The target is a tautomerase cis-CaaD-like domain-containing protein from Chlamydomonadales, and the sequence shown may be just one domain of it.

Target sequence: MPVITITVNKPAALDVKKSLSKGLTELVATECRVPTTHVHVLITDNAFFSFGDDHEKAAAYVTVRSSAQQIQPEARRNLVADLVAAMKTAFPDLDAYRINTMFEELPVENIAVGAHIATFAKGPTGSARNSAGGVGGVGGLRHEGAGGADH

The site spans two helical stretches and a loop. The starting design is a 92-residue minibinder that meets it with helices 1 and 3.

Starting binder: MLSPEELLGDLLRYLRSRAERLRAAGATEAELEAFNQEMRGIESDFIRARDRIFADGEVSEDQYYAFFNAQADAKGAALQIYFRYLARVRAR

Predicted structure:
Amino acid sequence: MPVITITVNKPAALDVKKSLSKGLTELVATECRVPTTHVHVLITDNAFFSFGDDHEKAAAYVTVRSSAQQIQPEARRNLVADLVAAMKTAFPDLDAYRINTMFEELPVENIAVGAHIATFAKGPTGSARNSAGGVGGVGGLRHEGAGGADH
Amino acid sequence: MLSPEELLGDLLRYLRSRAERLRAAGATEAELEAFNQEMRGIESDFIRARDRIFADGEVSEDQYYAFFNAQADAKGAALQIYFRYLARVRAR
């Protein structure tokens, strides 16, 4: 379940944000090999922040959160390039060296889908966590063992 | 920090990755050849930008940042072309 959070210090029209979100959803789904319904994008435009002691020039801060090992190192390199390329399209005045991206991994037991902790599908045991390909991502995720009693 | 030569190599890797993703999505050989022709145009434009930015033979901090940013623009153009081809492939 990749979550992309973007903060940029310039305003963006709604159609620009929709287009950026759609493009990033597609790119992340491809590189992470997950359904698009598992990719979430948050865009906060017109935020105040200082980048390198400069709050006047366009800048962006990007965080990519995922479960542990969901995004392999090669995929991270491709995603960083994709994020920068997409951001430049959405914000032409945004210089690439003023875009910082951080990747953050979470243990699956720290992730919930609706009312269910993802850990039911956890661990090295071959739980059915995967099966998103056939039924849509949410439906393929199983929780097991987190409460001990709720299996 | 990547050198100007390394920035060109990095762009070429990105362009190839777009072609690989398009093939994986089911693009035909004809579609891939047309896509790769557009990618060669992006490479040529980037090489021309290198020659323009570094025409005086020096690599100042401002010239480096201009070239670094030109690479991001080239990747953006490649990404837009990729989405256009991907949409055609998926419409089949």

All structures and binding effects described here are computed, and none has been measured. Each round is compared with the reference, meaning the best design so far.

## Round 1

For the K75N variant, predicted binding improves. The binder's Lys75, in helix 3, lies against target Ala81, whereas the shorter, neutral asparagine only grazes Ala81 and Ala85. Binder Arg18 also loses its salt bridge to target Asp82, so the contacts offer no obvious source for the gain. A buried charge may be unwelcome beside these alanines. K75N enters the reference.

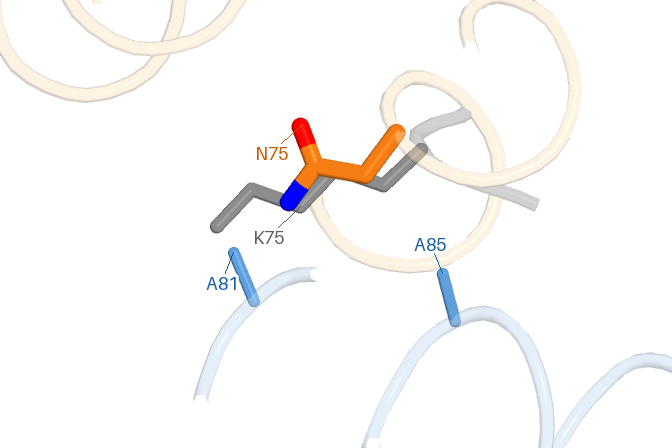
K75N beside target Ala81 and Ala85, with the old side chain gray, the new one orange and the target's residues blue. Here and below, any dashes link polar atoms that lie close in one sampled model; the text follows the consensus of the predictions, so the two can differ.

## Round 2

It would seem that L79A leaves predicted affinity far lower. Binder Leu79, in helix 3, rests against target Leu27 and Asp82, while alanine only brushes Asp82. Binder Phe83 and Leu86 also lose contact with target Glu26. Removing this much hydrophobic bulk probably leaves a gap that new polar contacts elsewhere cannot offset. Leu79 stays.

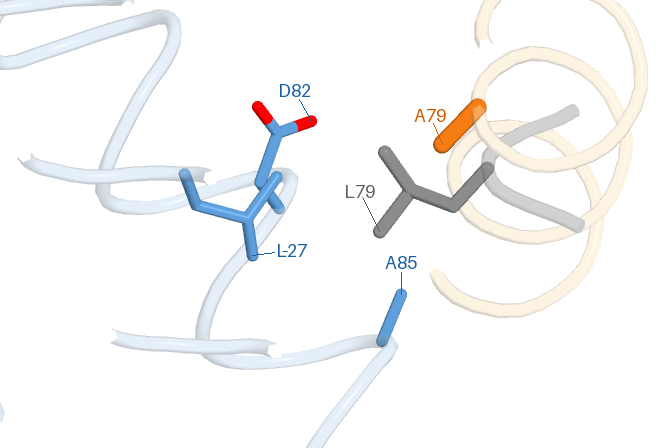
L79A with target Leu27, Asp82 and Ala85.

## Round 3

Under Y64F/N69S/D73Q, expected affinity moves sharply downward, and the binder cannot be placed on the target with confidence. In the reference, binder Tyr64 has no lasting target contact, Asn69 hydrogen-bonds to target Asp95 and the Ala96 backbone, and Asp73 forms a salt bridge with target Lys88. Serine has less reach and glutamine lacks the charge, but the three helix 3 substitutions cannot be judged separately. None is kept.

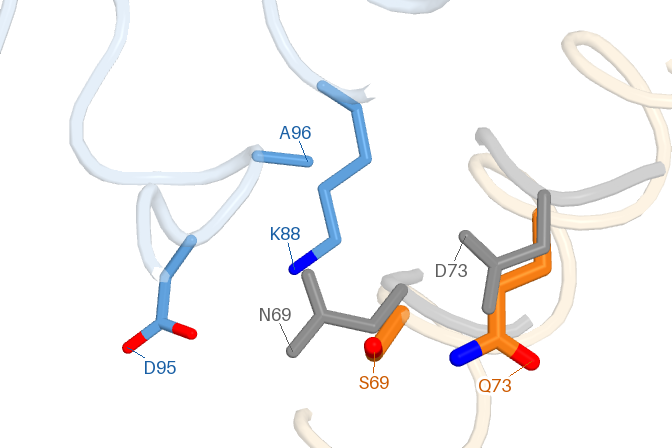
N69S and D73Q with target Lys88, Asp95 and Ala96.

## Round 4

If you make I42V/F68M/R88E in this binder, predicted binding goes up. Binder positions 42 (helix 2) and 88 (helix 3) make no sustained target contact before or after. At binder position 68, flexible methionine takes over phenylalanine's hydrophobic contact with target Tyr97. The contacts do not explain the gain or credit any one substitution. All three join K75N in the reference.

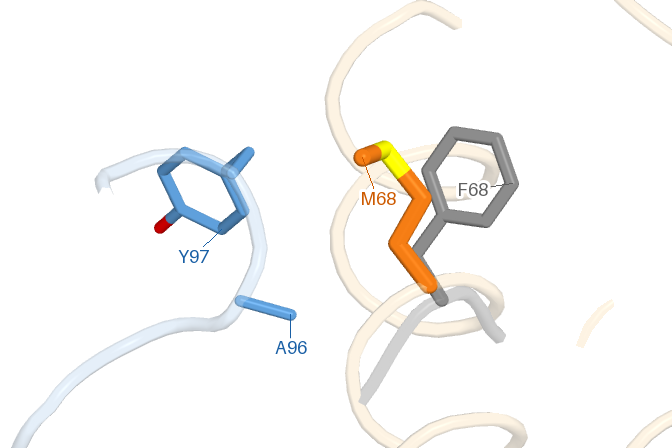
F68M beside target Ala96 and Tyr97.

## Round 5

There is reason to expect that R21T/D73N/L79M makes binding much weaker. In binder helix 1, Thr21 keeps arginine's contact with target Thr30 but loses the salt bridge to Glu31. Binder Asn73 likewise gives up the bridge to target Lys88. Binder Met79 still meets target Leu27 and adds Ala85 and Ala86, so lost charge pairing is a plausible cause, though not an isolated one. The reference stands.

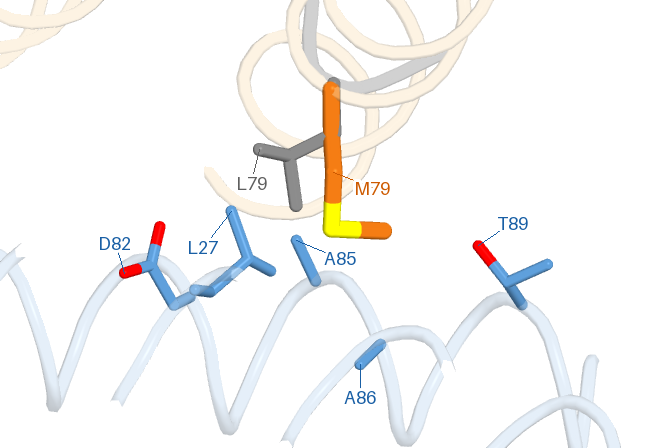
L79M among target Leu27, Asp82, Ala85, Ala86 and Thr89.

## Round 6

For the S17L/A72Y/L79Y variant, binding probably deteriorates severely, and no reliable bound arrangement emerges. In the reference, binder Ser17 skims target Asn78, Ala72 sits against target Lys88, and Leu79 meets target Leu27. Every replacement is larger, which suggests crowding without showing where. The set is discarded.

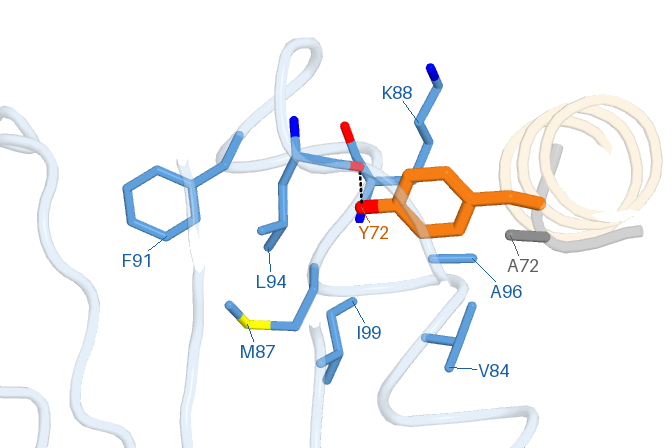
A72Y with nearby target residues, including Val84, Met87, Lys88 and Ala96.

## Round 7

It would seem that E43Q leaves predicted affinity about where it was. Neither glutamate nor glutamine at this position in binder helix 2 engages the target, which fits the indifference to its charge. The reference keeps Glu43.

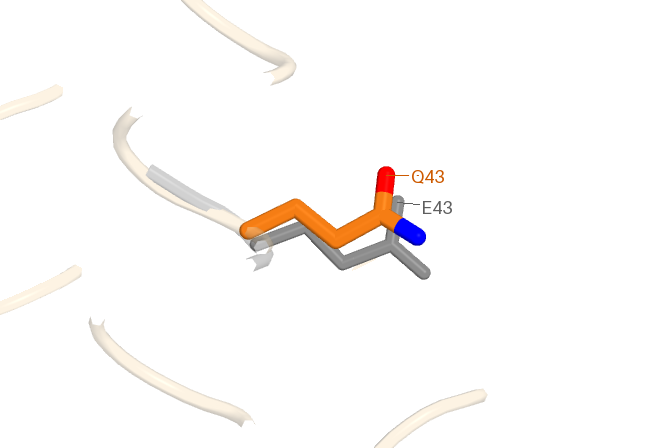
E43Q, with no target residue near enough to be drawn.

## Round 8

Under G76L, modelled affinity moves steeply downward. Binder Gly76, in helix 3, lightly touches target Ala85 and Thr89. Leucine makes fuller contact with Ala85, but binder Asp73 loses its bridge to target Lys88, and binder Phe83 parts from target Gly23. The added side chain probably wedges the helices apart where glycine allows a close approach. Gly76 is retained.

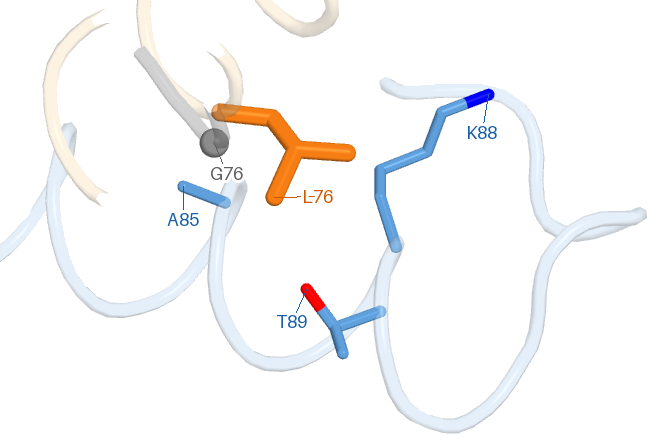
G76L facing target Ala85, Lys88 and Thr89.

## Round 9

If you make F83I, predicted binding goes down a long way. The ring of binder Phe83, in helix 3, covers target Gly23, Glu26 and Leu27, while isoleucine holds none of these contacts. The bridge from binder Asp73 to target Lys88 disappears too. Glycine leaves room on a helix surface for a flat ring, and a shorter, branched side chain apparently cannot fill it. Phe83 stays.

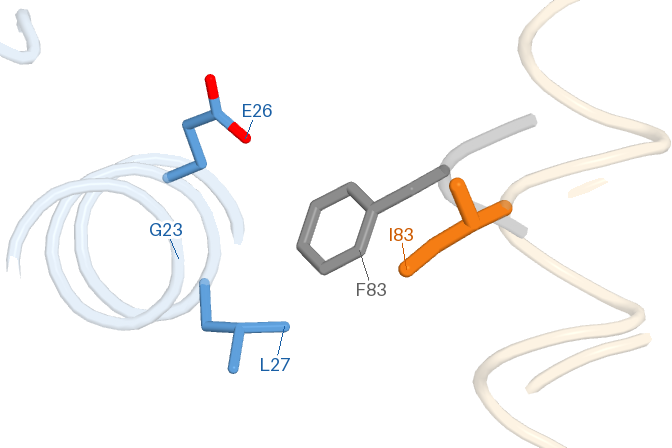
F83I opposite target Gly23, Glu26 and Leu27.

## Round 10

There is reason to expect that F83R makes binding far weaker. In place of the ring's broad contact, arginine only grazes target Gly23 and Leu27, and it forms no bridge with nearby Glu26. Binder Arg90 and Asp73 lose their bridges to target Glu26 and Lys88. Length evidently does not replace a broad hydrophobic face, and the reference is unchanged.

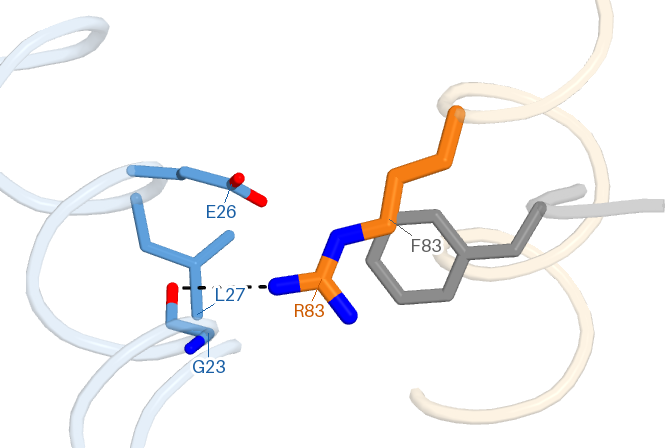
F83R opposite target Gly23, Glu26 and Leu27.

## Round 11

For the R18K variant, binding probably improves. Binder Arg18, in helix 1, pairs with target Glu31, whereas lysine pairs with target Asp82. Binder Arg21 remains available to serve Glu31, so the charges may be better distributed. That is only a partial explanation, since arginine also reaches Asp82 in some poorer designs. R18K is carried forward.

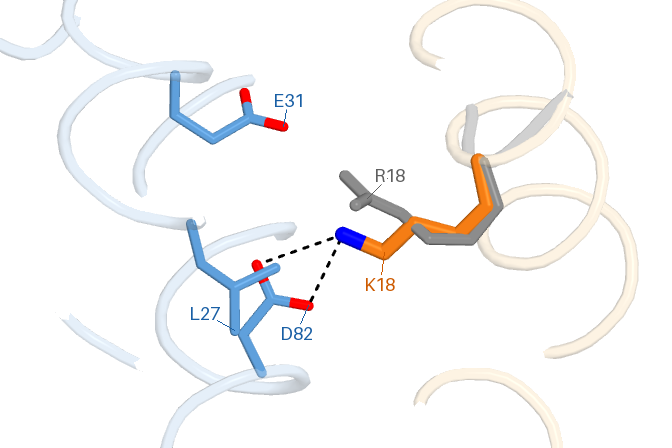
R18K with target Leu27, Glu31 and Asp82.

## Round 12

It would seem that A72G leaves expected affinity essentially where it was. Binder Ala72 leans on target Lys88, while glycine just brushes Val84, Ala85 and Lys88. Binder Asn69 gains a hydrogen bond to Lys88, and Asn75 and Leu79 settle against Ala85, although Met68 leaves target Ala96. These shifts may balance the lost methyl group. The reference keeps Ala72.

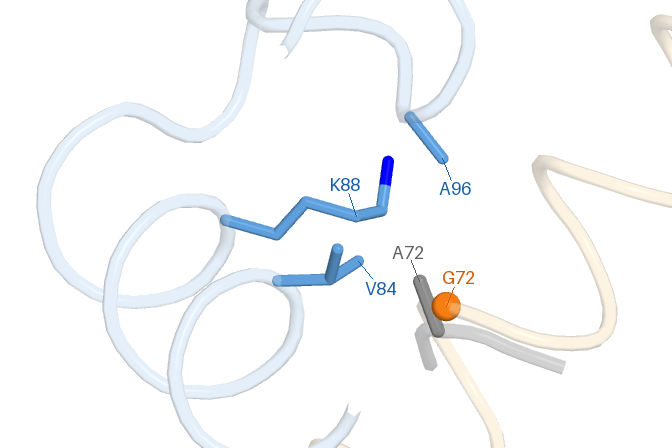
A72G near target Val84, Lys88 and Ala96.

## Round 13

Under K18R/A27L/F83R, predicted affinity moves far downward. Binder Arg18 bridges target Glu31 as well as Asp82, and binder loop position 27 stays clear of the target. Arg83 again makes only glancing contact with target Gly23 and Leu27. F83R is damaging alone and K18R undoes a predicted gain, so both probably contribute. Nothing is adopted.

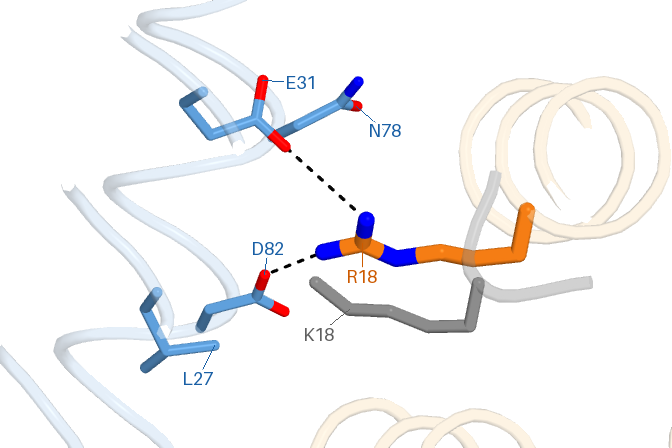
K18R with target Leu27, Glu31, Asn78 and Asp82.

## Round 14

If you make K18R/I53M/M68F, modelled binding goes down markedly. Binder position 18 trades target Asp82 for Glu31, and Phe68 only skims target Ala96 and Tyr97, against which methionine nestles. Position 53, in binder helix 2, has no persistent target contact either way. The result fits a preference for Lys18 and perhaps Met68, but an effect of I53M on the binder's fold cannot be excluded. The reference holds.

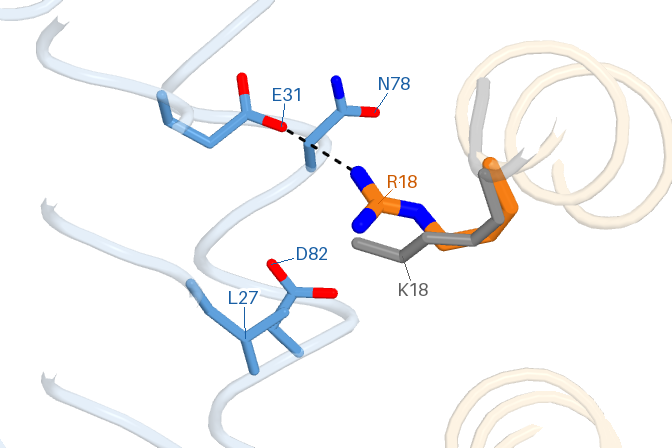
K18R with target Leu27, Glu31, Asn78 and Asp82.

## Round 15

There is reason to expect that N75D/L79H/F83H makes binding much weaker. Binder Asp75 gains a salt bridge to target Arg77. His79 leaves target Leu27 for Ala85 and a hydrogen bond with Asp82, while His83 keeps only a faint touch on Leu27 from phenylalanine's former patch. Binder Arg13 also loses its hydrogen bond to target Asn78. The new polar contacts seem a poor exchange for hydrophobic cover over Leu27, though no substitution is isolated. All are dropped.

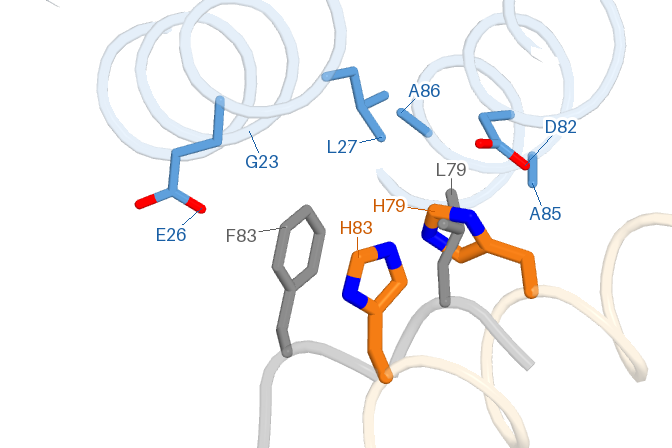
L79H and F83H with target Gly23, Glu26, Leu27, Asp82, Ala85 and Ala86.

## Round 16

For the R90L variant, binding probably deteriorates. Binder Arg90, near the end of helix 3, forms a salt bridge with target Glu26, while leucine finds no partner. Binder Met68 also slips off target Ala96. The predicted loss is milder than those at positions 79 and 83, as might suit a charge pair at the interface's edge. Arg90 stays.

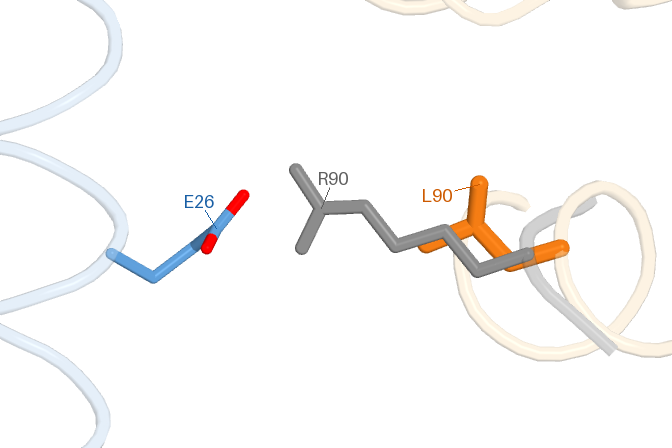
R90L beside target Glu26.

## Round 17

It would seem that R13E/K18R/N69D leaves predicted affinity far lower. Binder Glu13, in helix 1, turns a like-charge encounter with target Arg77 into a salt bridge, but loses arginine's hydrogen bond to Asn78. Binder Arg18 again takes target Glu31 instead of Asp82. Binder Asp69 keeps the bond to the target's Ala96 backbone and bridges Lys88, yet now sets a negative charge beside Asp95, its former hydrogen-bond partner. That repulsion and the loss of Lys18 may outweigh the new pairs. The set is not kept.

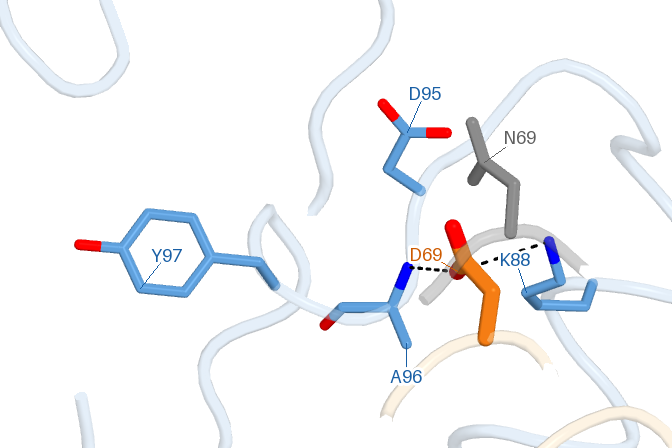
N69D with target Lys88, Asp95, Ala96 and Tyr97.

## Round 18

Under M68R/Y82Q/F83L, expected affinity moves sharply downward, and the modelled complex is too uncertain to read new contacts from. In the reference, binder Met68 meets target Ala96 and Tyr97, Tyr82 grazes target Leu27 and Thr30, and Phe83 covers Gly23, Glu26 and Leu27. Nonpolar surface is likely lost at both ends of the interface, but the blame cannot be divided. The reference remains.

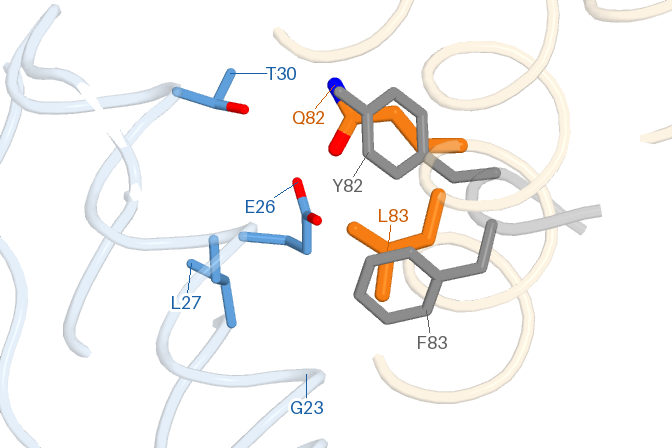
F83L and Y82Q with target Gly23, Glu26, Leu27 and Thr30.

## What the target wants

The best design is the round 11 reference, carrying R18K/I42V/F68M/K75N/R88E. It is predicted to bind far better than the starting design, with a confidently modelled interface.

Final binder: MLSPEELLGDLLRYLRSKAERLRAAGATEAELEAFNQEMRGVESDFIRARDRIFADGEVSEDQYYAFMNAQADANGAALQIYFRYLAEVRAR

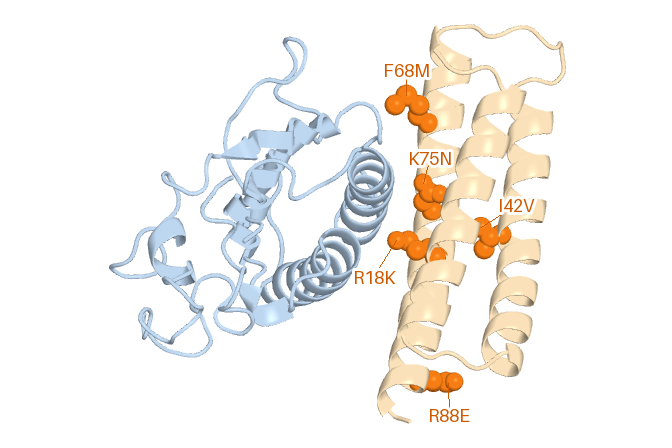
The final complex, with the target pale blue, the binder pale orange and side chains that differ from the start as orange spheres.

The predictions favor hydrophobic cover over target Leu27, supplied by binder Leu79 and by the flat ring of Phe83, which extends over Gly23 and Glu26. They favor glycine over leucine at binder position 76, a small residue at 72, and asparagine over lysine at 75. At the target's Asp95–Tyr97 loop, the best design uses Asn69 for hydrogen bonds and Tyr65 and Met68 for packing, though none is tested alone.

Around this core, the predictions favor complementary charges: binder Lys18 with target Asp82 and Arg90 with target Glu26. Binder Arg21 with target Glu31, Asp73 with Lys88 and Asp10 with Arg77 complete the pattern on less direct evidence, as does Tyr14's hydrogen bond to Asp82.

The models argue against shrinking Leu79, replacing the Phe83 ring, adding bulk at 76 or removing the charge at 90. Combined substitutions also caution against a large residue at 72, an acid at 69 next to target Asp95, and trading hydrophobic cover of Leu27 for new polar contacts.